# Reading a nanobody interface, swap by swap

A phenylalanine on a target helix sits at the centre of this binding site, ringed by nanobody side chains, with two lysines and an isoleucine close by. The target sequence comes from scm-like with four MBT domains protein 1 isoform X1 of Stegodyphus dumicola, and the binder is a 124-residue nanobody (VHH).

Target: MELCFSAKVNDLFKVTTVIKEISHLESNPLDWSVEEVVKYLQKTDCAPLAPLLKDQEIDGQALLMLNIANVQEYLHLKPEPAKKFCCLIKSLKIEFFTHFTV

Starting binder: QVQLQESGGGLVQAGGSLRLSCAASGRTFSLYTMGWFRQAPGKEREFVAAISEDNTTAYDADSVKGRFAISRDNAKNTVYLQMNSLKPEDTAVYYCAALLLSLDLGAVLPFIYWGQGTQVTVSS

Here is the predicted structure of the unmutated complex.
């Protein structure tokens, strides 16, 4: 079971809203460059992963296609950082669903 | 693709509860991010709730926070919307939706599939 731990869904989005209003994306994540992905991560609690994503040249399209299996296998993340990162990606995919596909 | 069929709508008194279901048929339900949207008369379709493929991450629109809960059962290819403390302003046609991101020729393309909708009417 993979949870966005210790926070309700509302609390998770509230935390990211304090840094940047997560419920209001400024641009379509599918169009993000590697640099834009890095800037996005630097504003979240996944900031330590930004250099890894830059090194692997992960753009917005690649970011949204990541899952727990490929994050652990190809990016070699420990379980806790991997869960945190995948939770961020799922939240971003949901934000895309709400704002850029309707 | 995927075909979606909503059920569980109807007439309910304010303060009451309903549970909507959305049965998915077709390939690989577990690949889809699932969501509920609604459209009230004379208004644009609006987001209600969404849930990740693996049932670990969910988000509700501010207008329904604390009252509605989305869930899914991947074994039954079904997504649910539990609606509590219903208000007359919740009256709408509720649509189930599925999002698939698919890689094609080096590009990731979004595909969205919609159900037919189920009417929810909340009387005062």
């Amino acid at each position: 079971m993979e949870l966005c731990f210790s926070a309700k869904v509302n609390d998770l989005f509230k935390v990211t809203t304090v840094i940047k209003e997560i419920s209001h994306l400024e641009s379509n994540p599918l169009d993000w460059s590697v640099e834009e992905v890095v800037k996005y991560l630097q504003k979240t609690d996944c900031a330590p992963l930004a250099p890894l994503l830059k090194d692997q040249e992960i753009d917005g399209q690649a970011l949204l296609m990541l899952n727990i299996a490929n994050v652990q296998e190809y990016l070699h993340l420990k379980p806790e950082p991997a869960k945190k990162f995948c939770c961020l990606i799922k939240s971003l995919k949901i934000e895309f669903f709400t704002h850029f596909t309707v | 693709q995927v075909q979606l069929q909503e059920s569980g709508g109807g007439l309910v008194q304010a303060g009451g509860s309903l549970r909507l279901s959305c049965a998915a048929s077709g390939r690989t339900f577990s690949l889809y991010t699932m969501g509920w949207f609604r459209q009230a008369p004379g208004k644009e379709r609006e987001f209600v709730a969404a849930i990740s493929e693996d049932n670990t991450t969910a988000y509700d629109a501010d207008s329904v926070k604390g009252r509605f809960a989305i869930s899914r059962d991947n074994a039954k290819n079904t997504v649910y919307l539990q609606m509590n403390s219903l208000k007359p302003e919740d009256t709408a046609v509720y649509y189930c939706a599925a999002l698939l991101l698919s890689l094609d020729l080096g590009a990731v393309l979004p595909f969205i599939y919609w159900g037919q909708g189920t009417q929810v009417t909340v009387s005062s």

Every structure and binding effect here is computed, not measured. Numbering runs sequentially along each chain rather than by an antibody scheme, and CDR1 to CDR3 are the binder's variable loops. Each mutant is built from, and compared with, the best design so far, called the working design.

## G35T

Binder Gly35 in CDR1 only grazes target Phe97. Introduced into this binder, G35T is a predicted setback for binding. The threonine does pack against Phe97, but the pose shifts, suggesting that there is little room for it. An added contact need not be a gain.

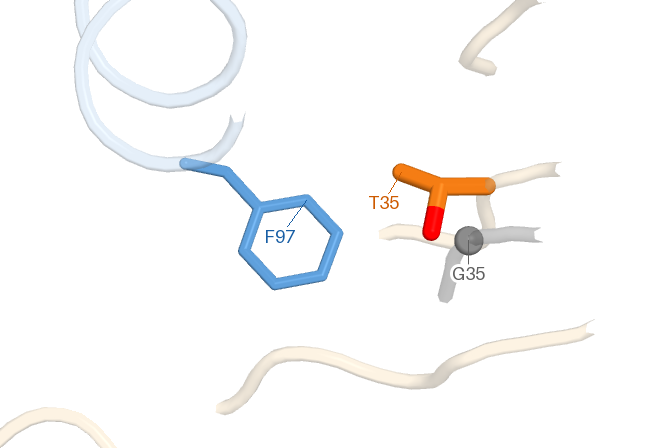
G35T beside target Phe97, with the old side chain gray, the new one orange and target residues blue. Throughout, dashed lines are the polar contacts of just the one model drawn; the text goes by what most predictions agree on, which may be fewer bonds.

## A97I

Binder Ala97 in CDR3 rests against target Phe97. For the A97I mutant, modelled binding probably persists about unchanged. Isoleucine touches the same ring, and new contacts elsewhere, including a backbone hydrogen bond from binder Thr56 to target Thr16, bring no clear benefit. Alanine stays.

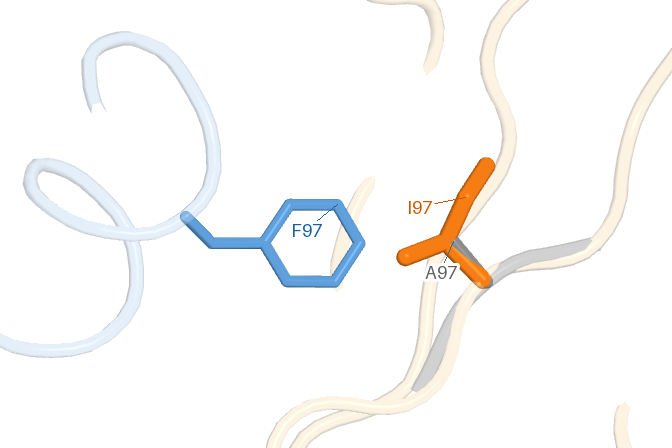
A97I near target Phe97, with the old binder overlaid on the new pose.

## Y59W and P110W

Binder Tyr59 in CDR2 lies against target Ile94, while Pro110 in CDR3 meets target Leu30 and Phe96. Should both become tryptophan, recognition is predicted to deteriorate sharply. No reliable pose emerges. Excess bulk is a plausible cause, but neither swap can be blamed individually.

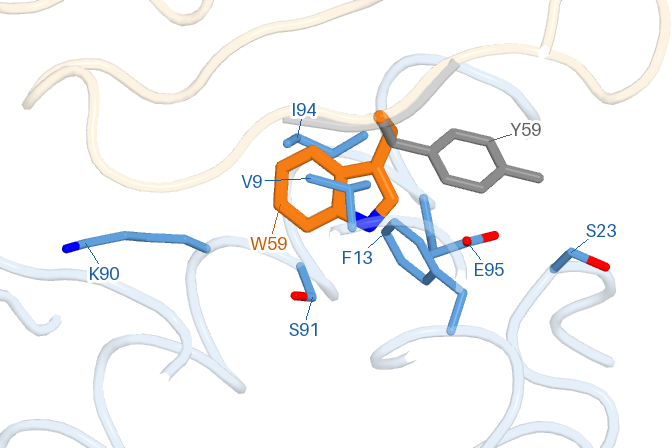
Y59W on the earlier pose, near target Ser91, Ile94 and Glu95.

## T33E

Binder Thr33 in CDR1 also touches target Phe97. Given T33E, the mutant is expected to fall far short of the working design in binding. Its placement is uncertain, but burying a carboxylate beside an aromatic ring would probably be costly, even with target lysines nearby.

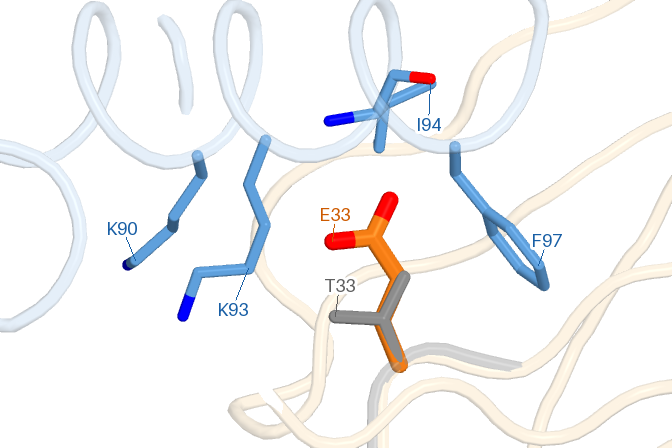
T33E on the earlier pose, among target Lys90, Lys93, Ile94 and Phe97.

## L101G

Binder Leu101 in CDR3 bridges target Leu64 and Lys93. Against the working design, L101G is predicted to leave a much poorer binder, with no dependable pose. Glycine removes the side chain and frees the backbone, so both packing and loop shape may suffer.

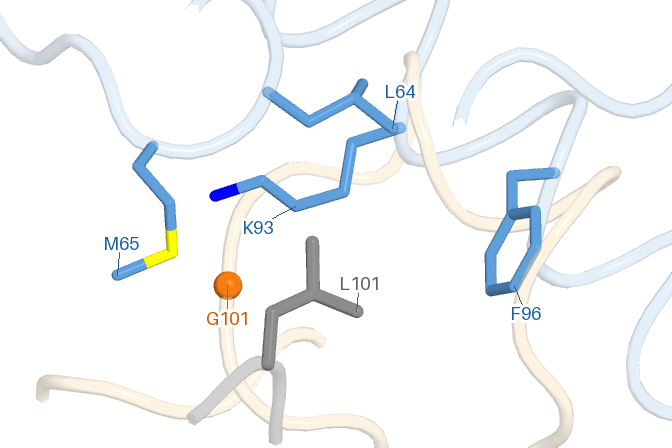
L101G on the earlier pose, near target Leu64, Met65, Lys93 and Phe96.

## A98L

Binder Ala98 in CDR3 makes only glancing contact with target Phe97. In silico, A98L should lower affinity. Leucine engages the ring no better, and binder Leu101 loses target Leu64, although binder Thr56 gains target Phe5. The extra volume may disturb CDR3 without filling useful space.

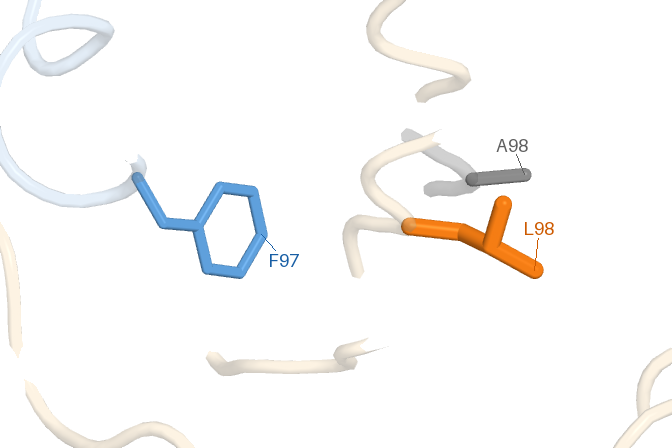
A98L beside target Phe97.

## L99M

Binder Leu99 in CDR3 nestles against target Phe96 and Phe97. Introduced here, L99M is a large setback for predicted binding. There is no trustworthy pose to explain why so conservative a swap costs so much. Perhaps leucine's branched shape fits these rings better than flexible methionine does.

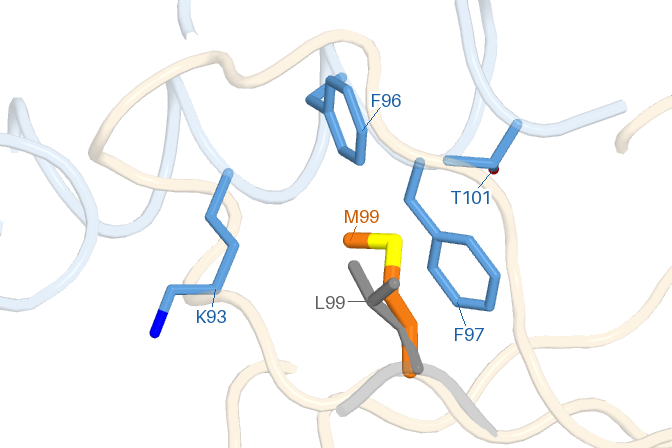
L99M on the earlier pose, near target Lys93, Phe96 and Phe97.

## I112T

Binder Ile112, late in CDR3, contacts target Thr101. For the I112T mutant, computed binding deteriorates greatly, and the complex cannot be placed with confidence. A smaller, more polar side chain may give up useful hydrophobic cover.

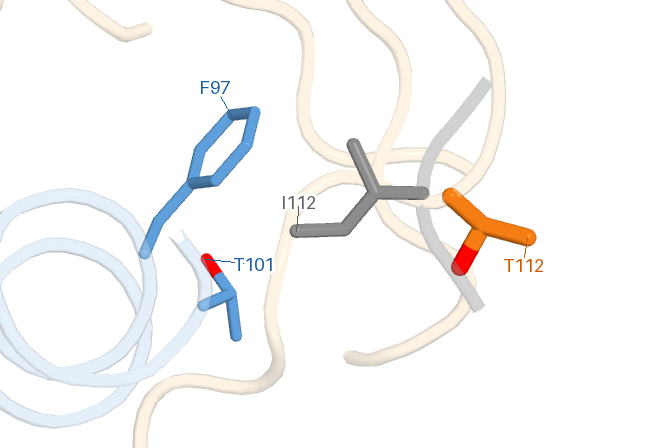
I112T on the earlier pose, near target Phe97 and Thr101.

## Y59K

Binder Tyr59 leans on target Ile94. Should Y59K be made, recognition is predicted to improve. Lysine keeps the Ile94 contact, reaches target Glu95 and forms a salt bridge with it. Elsewhere, binder Thr56 gains target Cys4, and binder Leu99 gains target Lys93.

Lysine probably suits this spot because its hydrocarbon stem can cover a nonpolar residue while its charged tip pairs with the acid next door. Y59K enters the working design.

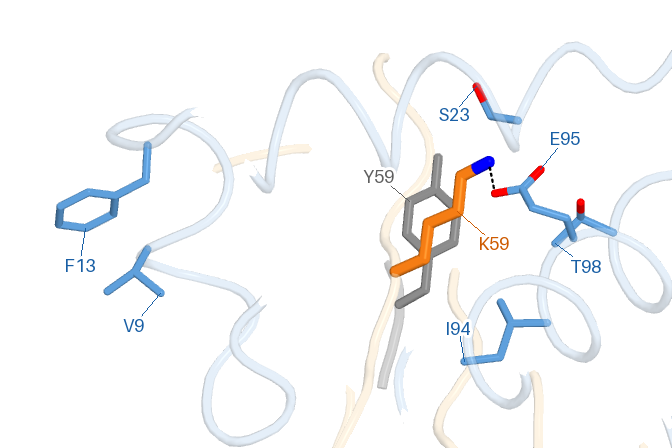
Y59K with target Ile94, Glu95 and Thr98.

## T57V

In the working design, binder Thr57 of CDR2 touches target Ser91 and Ile94. Given T57V, the mutant is expected to surpass that design in binding. Valine keeps both contacts and adds target Cys87 and Lys90. The pose shifts, with binder Ile112 trading target Thr101 for Phe100 and binder Thr56 leaving target Cys4.

Valine has nearly threonine's shape, with a methyl replacing the hydroxyl, so the gain suggests that this patch of helix prefers a nonpolar partner. T57V is carried forward with Y59K.

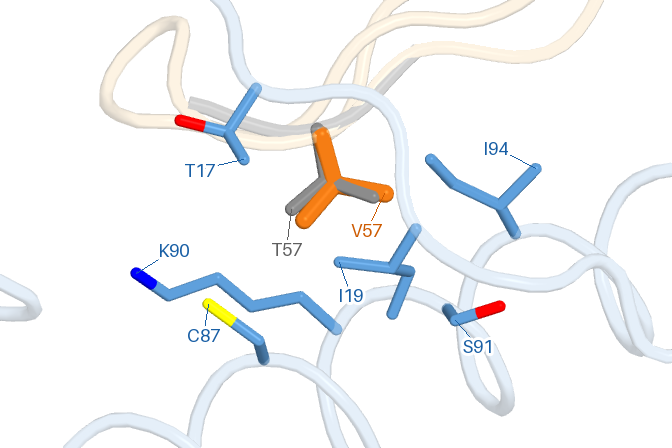
T57V near target Cys87, Lys90, Ser91 and Ile94, with the old binder overlaid on the new pose.

## L99G and P110E

Binder Leu99 now meets target Lys93, Phe96 and Phe97, and binder Pro110 meets target Leu30, Phe96 and Phe100. Together, L99G and P110E are predicted to leave a far poorer binder, without a credible pose. One swap strips away a hydrophobic side chain and the other puts charge on a nonpolar patch; either could be responsible.

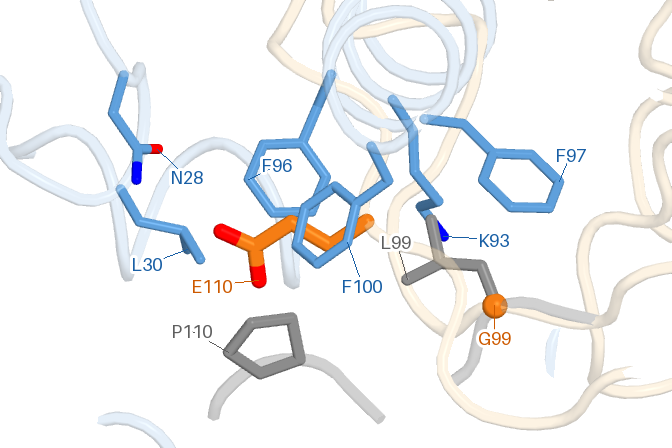
L99G and P110E on the earlier pose, near target Leu30, Phe96, Phe97 and Phe100.

## L101P

Binder Leu101 still spans target Leu64 and Lys93. In silico, L101P should lower affinity greatly. Proline makes no lasting target contact, and although other CDR3 contacts form in the shifted pose, binder Glu53 loses its salt bridge to target Lys93. Since flexible glycine and rigid proline both fare badly, the missing leucine side chain is the likely common cause.

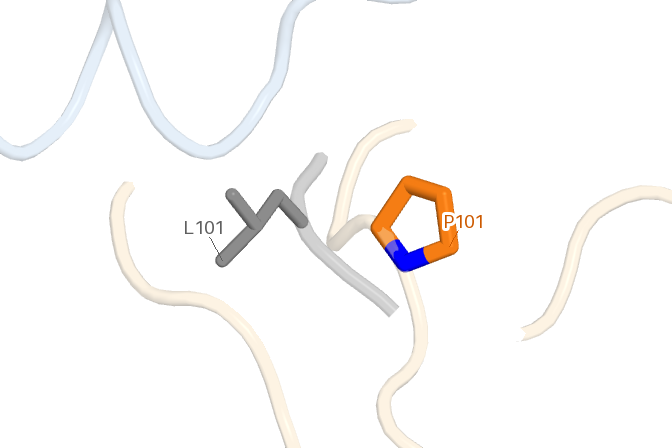
L101P, with the old binder overlaid on the new pose and no target residue near enough to draw.

## P110A

Binder Pro110 sits against target Leu30, Phe96 and Phe100. Introduced into the working design, P110A is a setback for modelled binding. Alanine retains only Phe96, and the pose moves. The proline ring probably supplies both packing surface and a restraint on the loop.

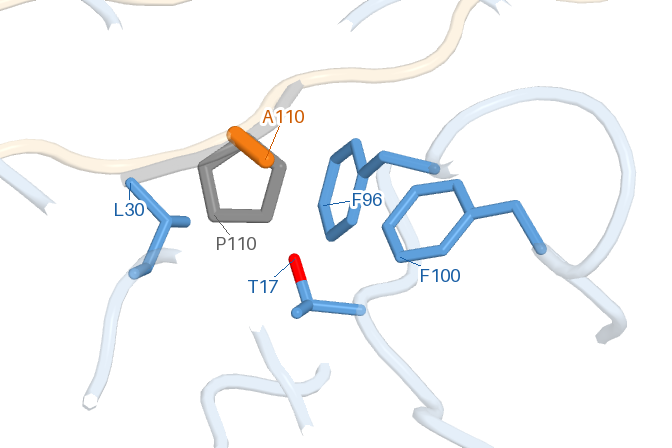
P110A near target Leu30, Phe96 and Phe100, with the old binder overlaid on the new pose.

## D54L

Binder Asp54 in CDR2 touches target Lys90 and forms a salt bridge with it. For the D54L mutant, predicted binding deteriorates severely, leaving the pose unresolved. Leucine is similarly branched but uncharged, which points to the lost ion pair.

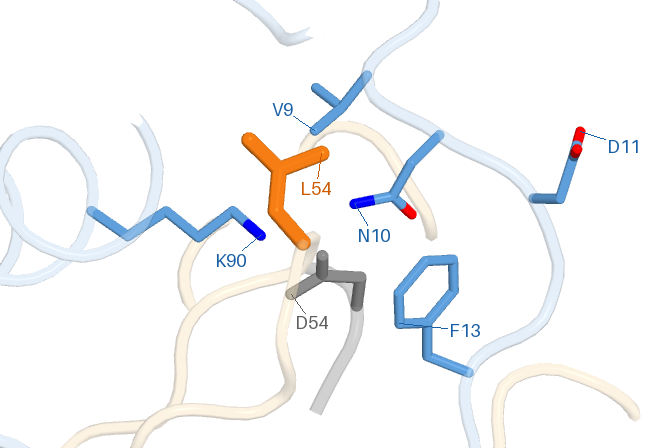
D54L on the earlier pose, near target Asp11, Phe13 and Lys90.

## D54W and N55F

Binder Asp54 pairs with target Lys90, whereas binder Asn55 has no consistent target partner. Should D54W and N55F be made, recognition is expected to deteriorate steeply. No convincing pose results. Losing the aspartate may be enough, as D54L suggests, so the effect of N55F remains unknown.

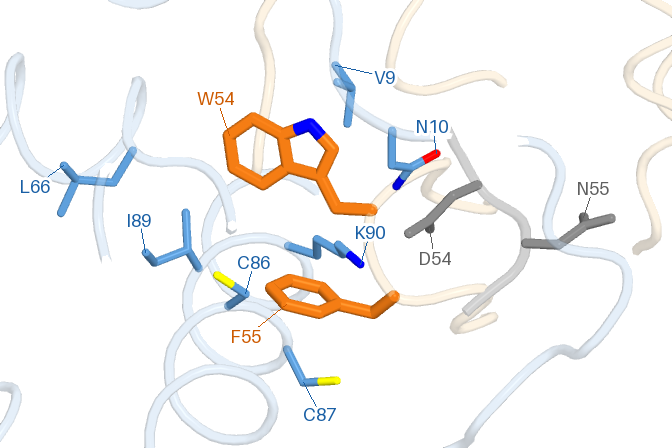
D54W and N55F on the earlier pose, near target Val9, Cys87 and Lys90.

## S52T

Binder Ser52 in CDR2 lies against target Lys90. Given S52T, the mutant is expected to fall short of the working design in binding. Threonine also reaches target Ile94, but the pose shifts and binder Asp54 loses its packing against target Lys90. The added methyl may crowd this spot, though the contacts do not settle the cause.

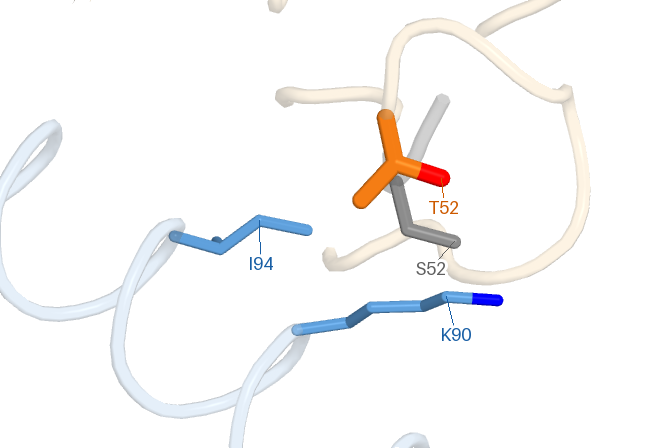
S52T beside target Lys90 and Ile94.

## T33V and S52A

Binder Thr33 contacts target Phe97, and binder Ser52 contacts target Lys90. Against the working design, T33V with S52A is predicted to give a better binder. Both positions keep their partners. As the pose adjusts, binder Phe37 gains target Val102, and binder Ile112 moves from target Phe100 back to Thr101.

Each swap removes a hydroxyl, which may make burial cheaper, but neither is tested alone. Binder Asp54 loses its packing here too, so that loss by itself is unlikely to explain S52T. Both swaps are kept.

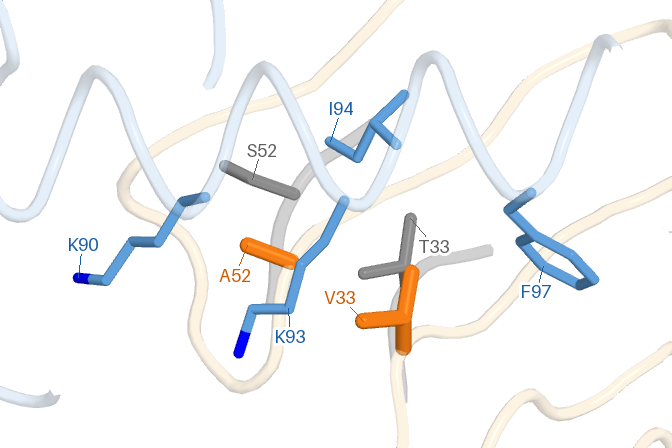
T33V and S52A with target Lys90, Lys93, Ile94 and Phe97.

## V33M

Binder Val33 rests on target Phe97. In silico, V33M should lower affinity. Methionine reaches further, adding target Lys90, Lys93 and Ile94, yet binder Trp114 loses target Val102. Taken with T33E, this suggests that the position prefers a compact, uncharged side chain.

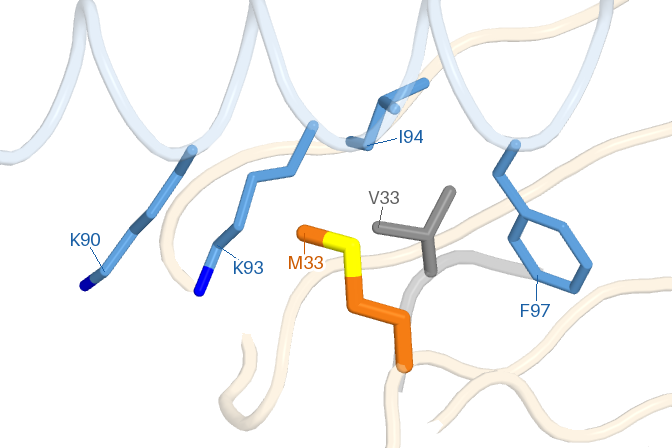
V33M among target Lys90, Lys93, Ile94 and Phe97.

## A58P

Binder Ala58 in CDR2 just brushes target Thr17 and Ile94. Introduced here, A58P is a predicted setback for binding. Proline has no persistent target contact, and it may distort the backbone that positions binder Val57 and Lys59.

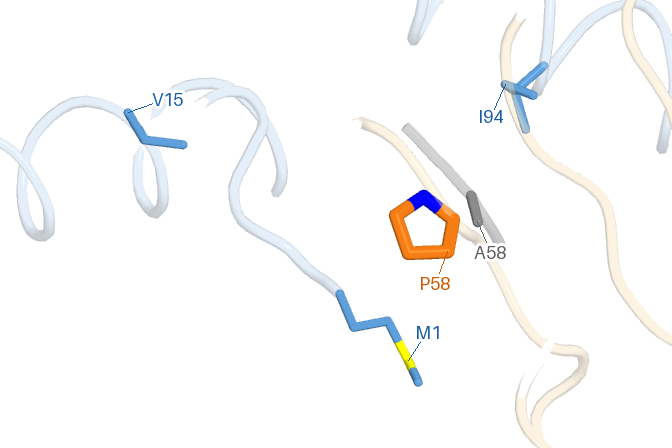
A58P with target Met1, Val15 and Ile94.

## T33V, S52A, T57V and Y59K together

The best design overall carries these four swaps. It is predicted to bind far better than the starting nanobody, and its interface is modelled with confidence.

Final binder: QVQLQESGGGLVQAGGSLRLSCAASGRTFSLYVMGWFRQAPGKEREFVAAIAEDNTVAKDADSVKGRFAISRDNAKNTVYLQMNSLKPEDTAVYYCAALLLSLDLGAVLPFIYWGQGTQVTVSS

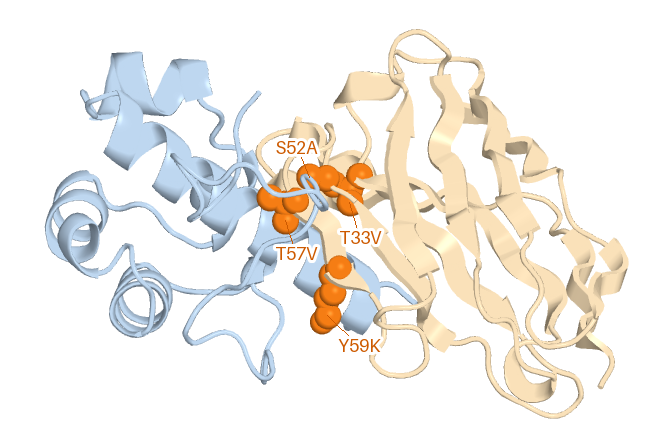
The whole final complex, with the target pale blue, the binder pale orange and the changed side chains as orange spheres.

The predictions favor a closely fitted nonpolar surface around target Phe96 and Phe97, supplied by binder Val33, Phe37, Ala97, Leu99, Pro110 and Ile112. Shape appears to matter as much as hydrophobicity: a short branched residue at 33, leucine at 99, proline at 110 and isoleucine at 112. Beside them, binder Leu101 covers target Leu64 and Lys93.

Along CDR2, they favor small nonpolar residues at 57 and, with the caveat of a paired swap, at 52. Complementary charges flank these: binder Asp54 with target Lys90, binder Lys59 with target Glu95, and the untested binder Glu53 with target Lys93.

They disfavor extra bulk at binder positions 35, 52 and 98, long or charged side chains at 33, proline at 58 or 101, losing the acid at 54, and trimming the hydrophobic contacts of CDR3.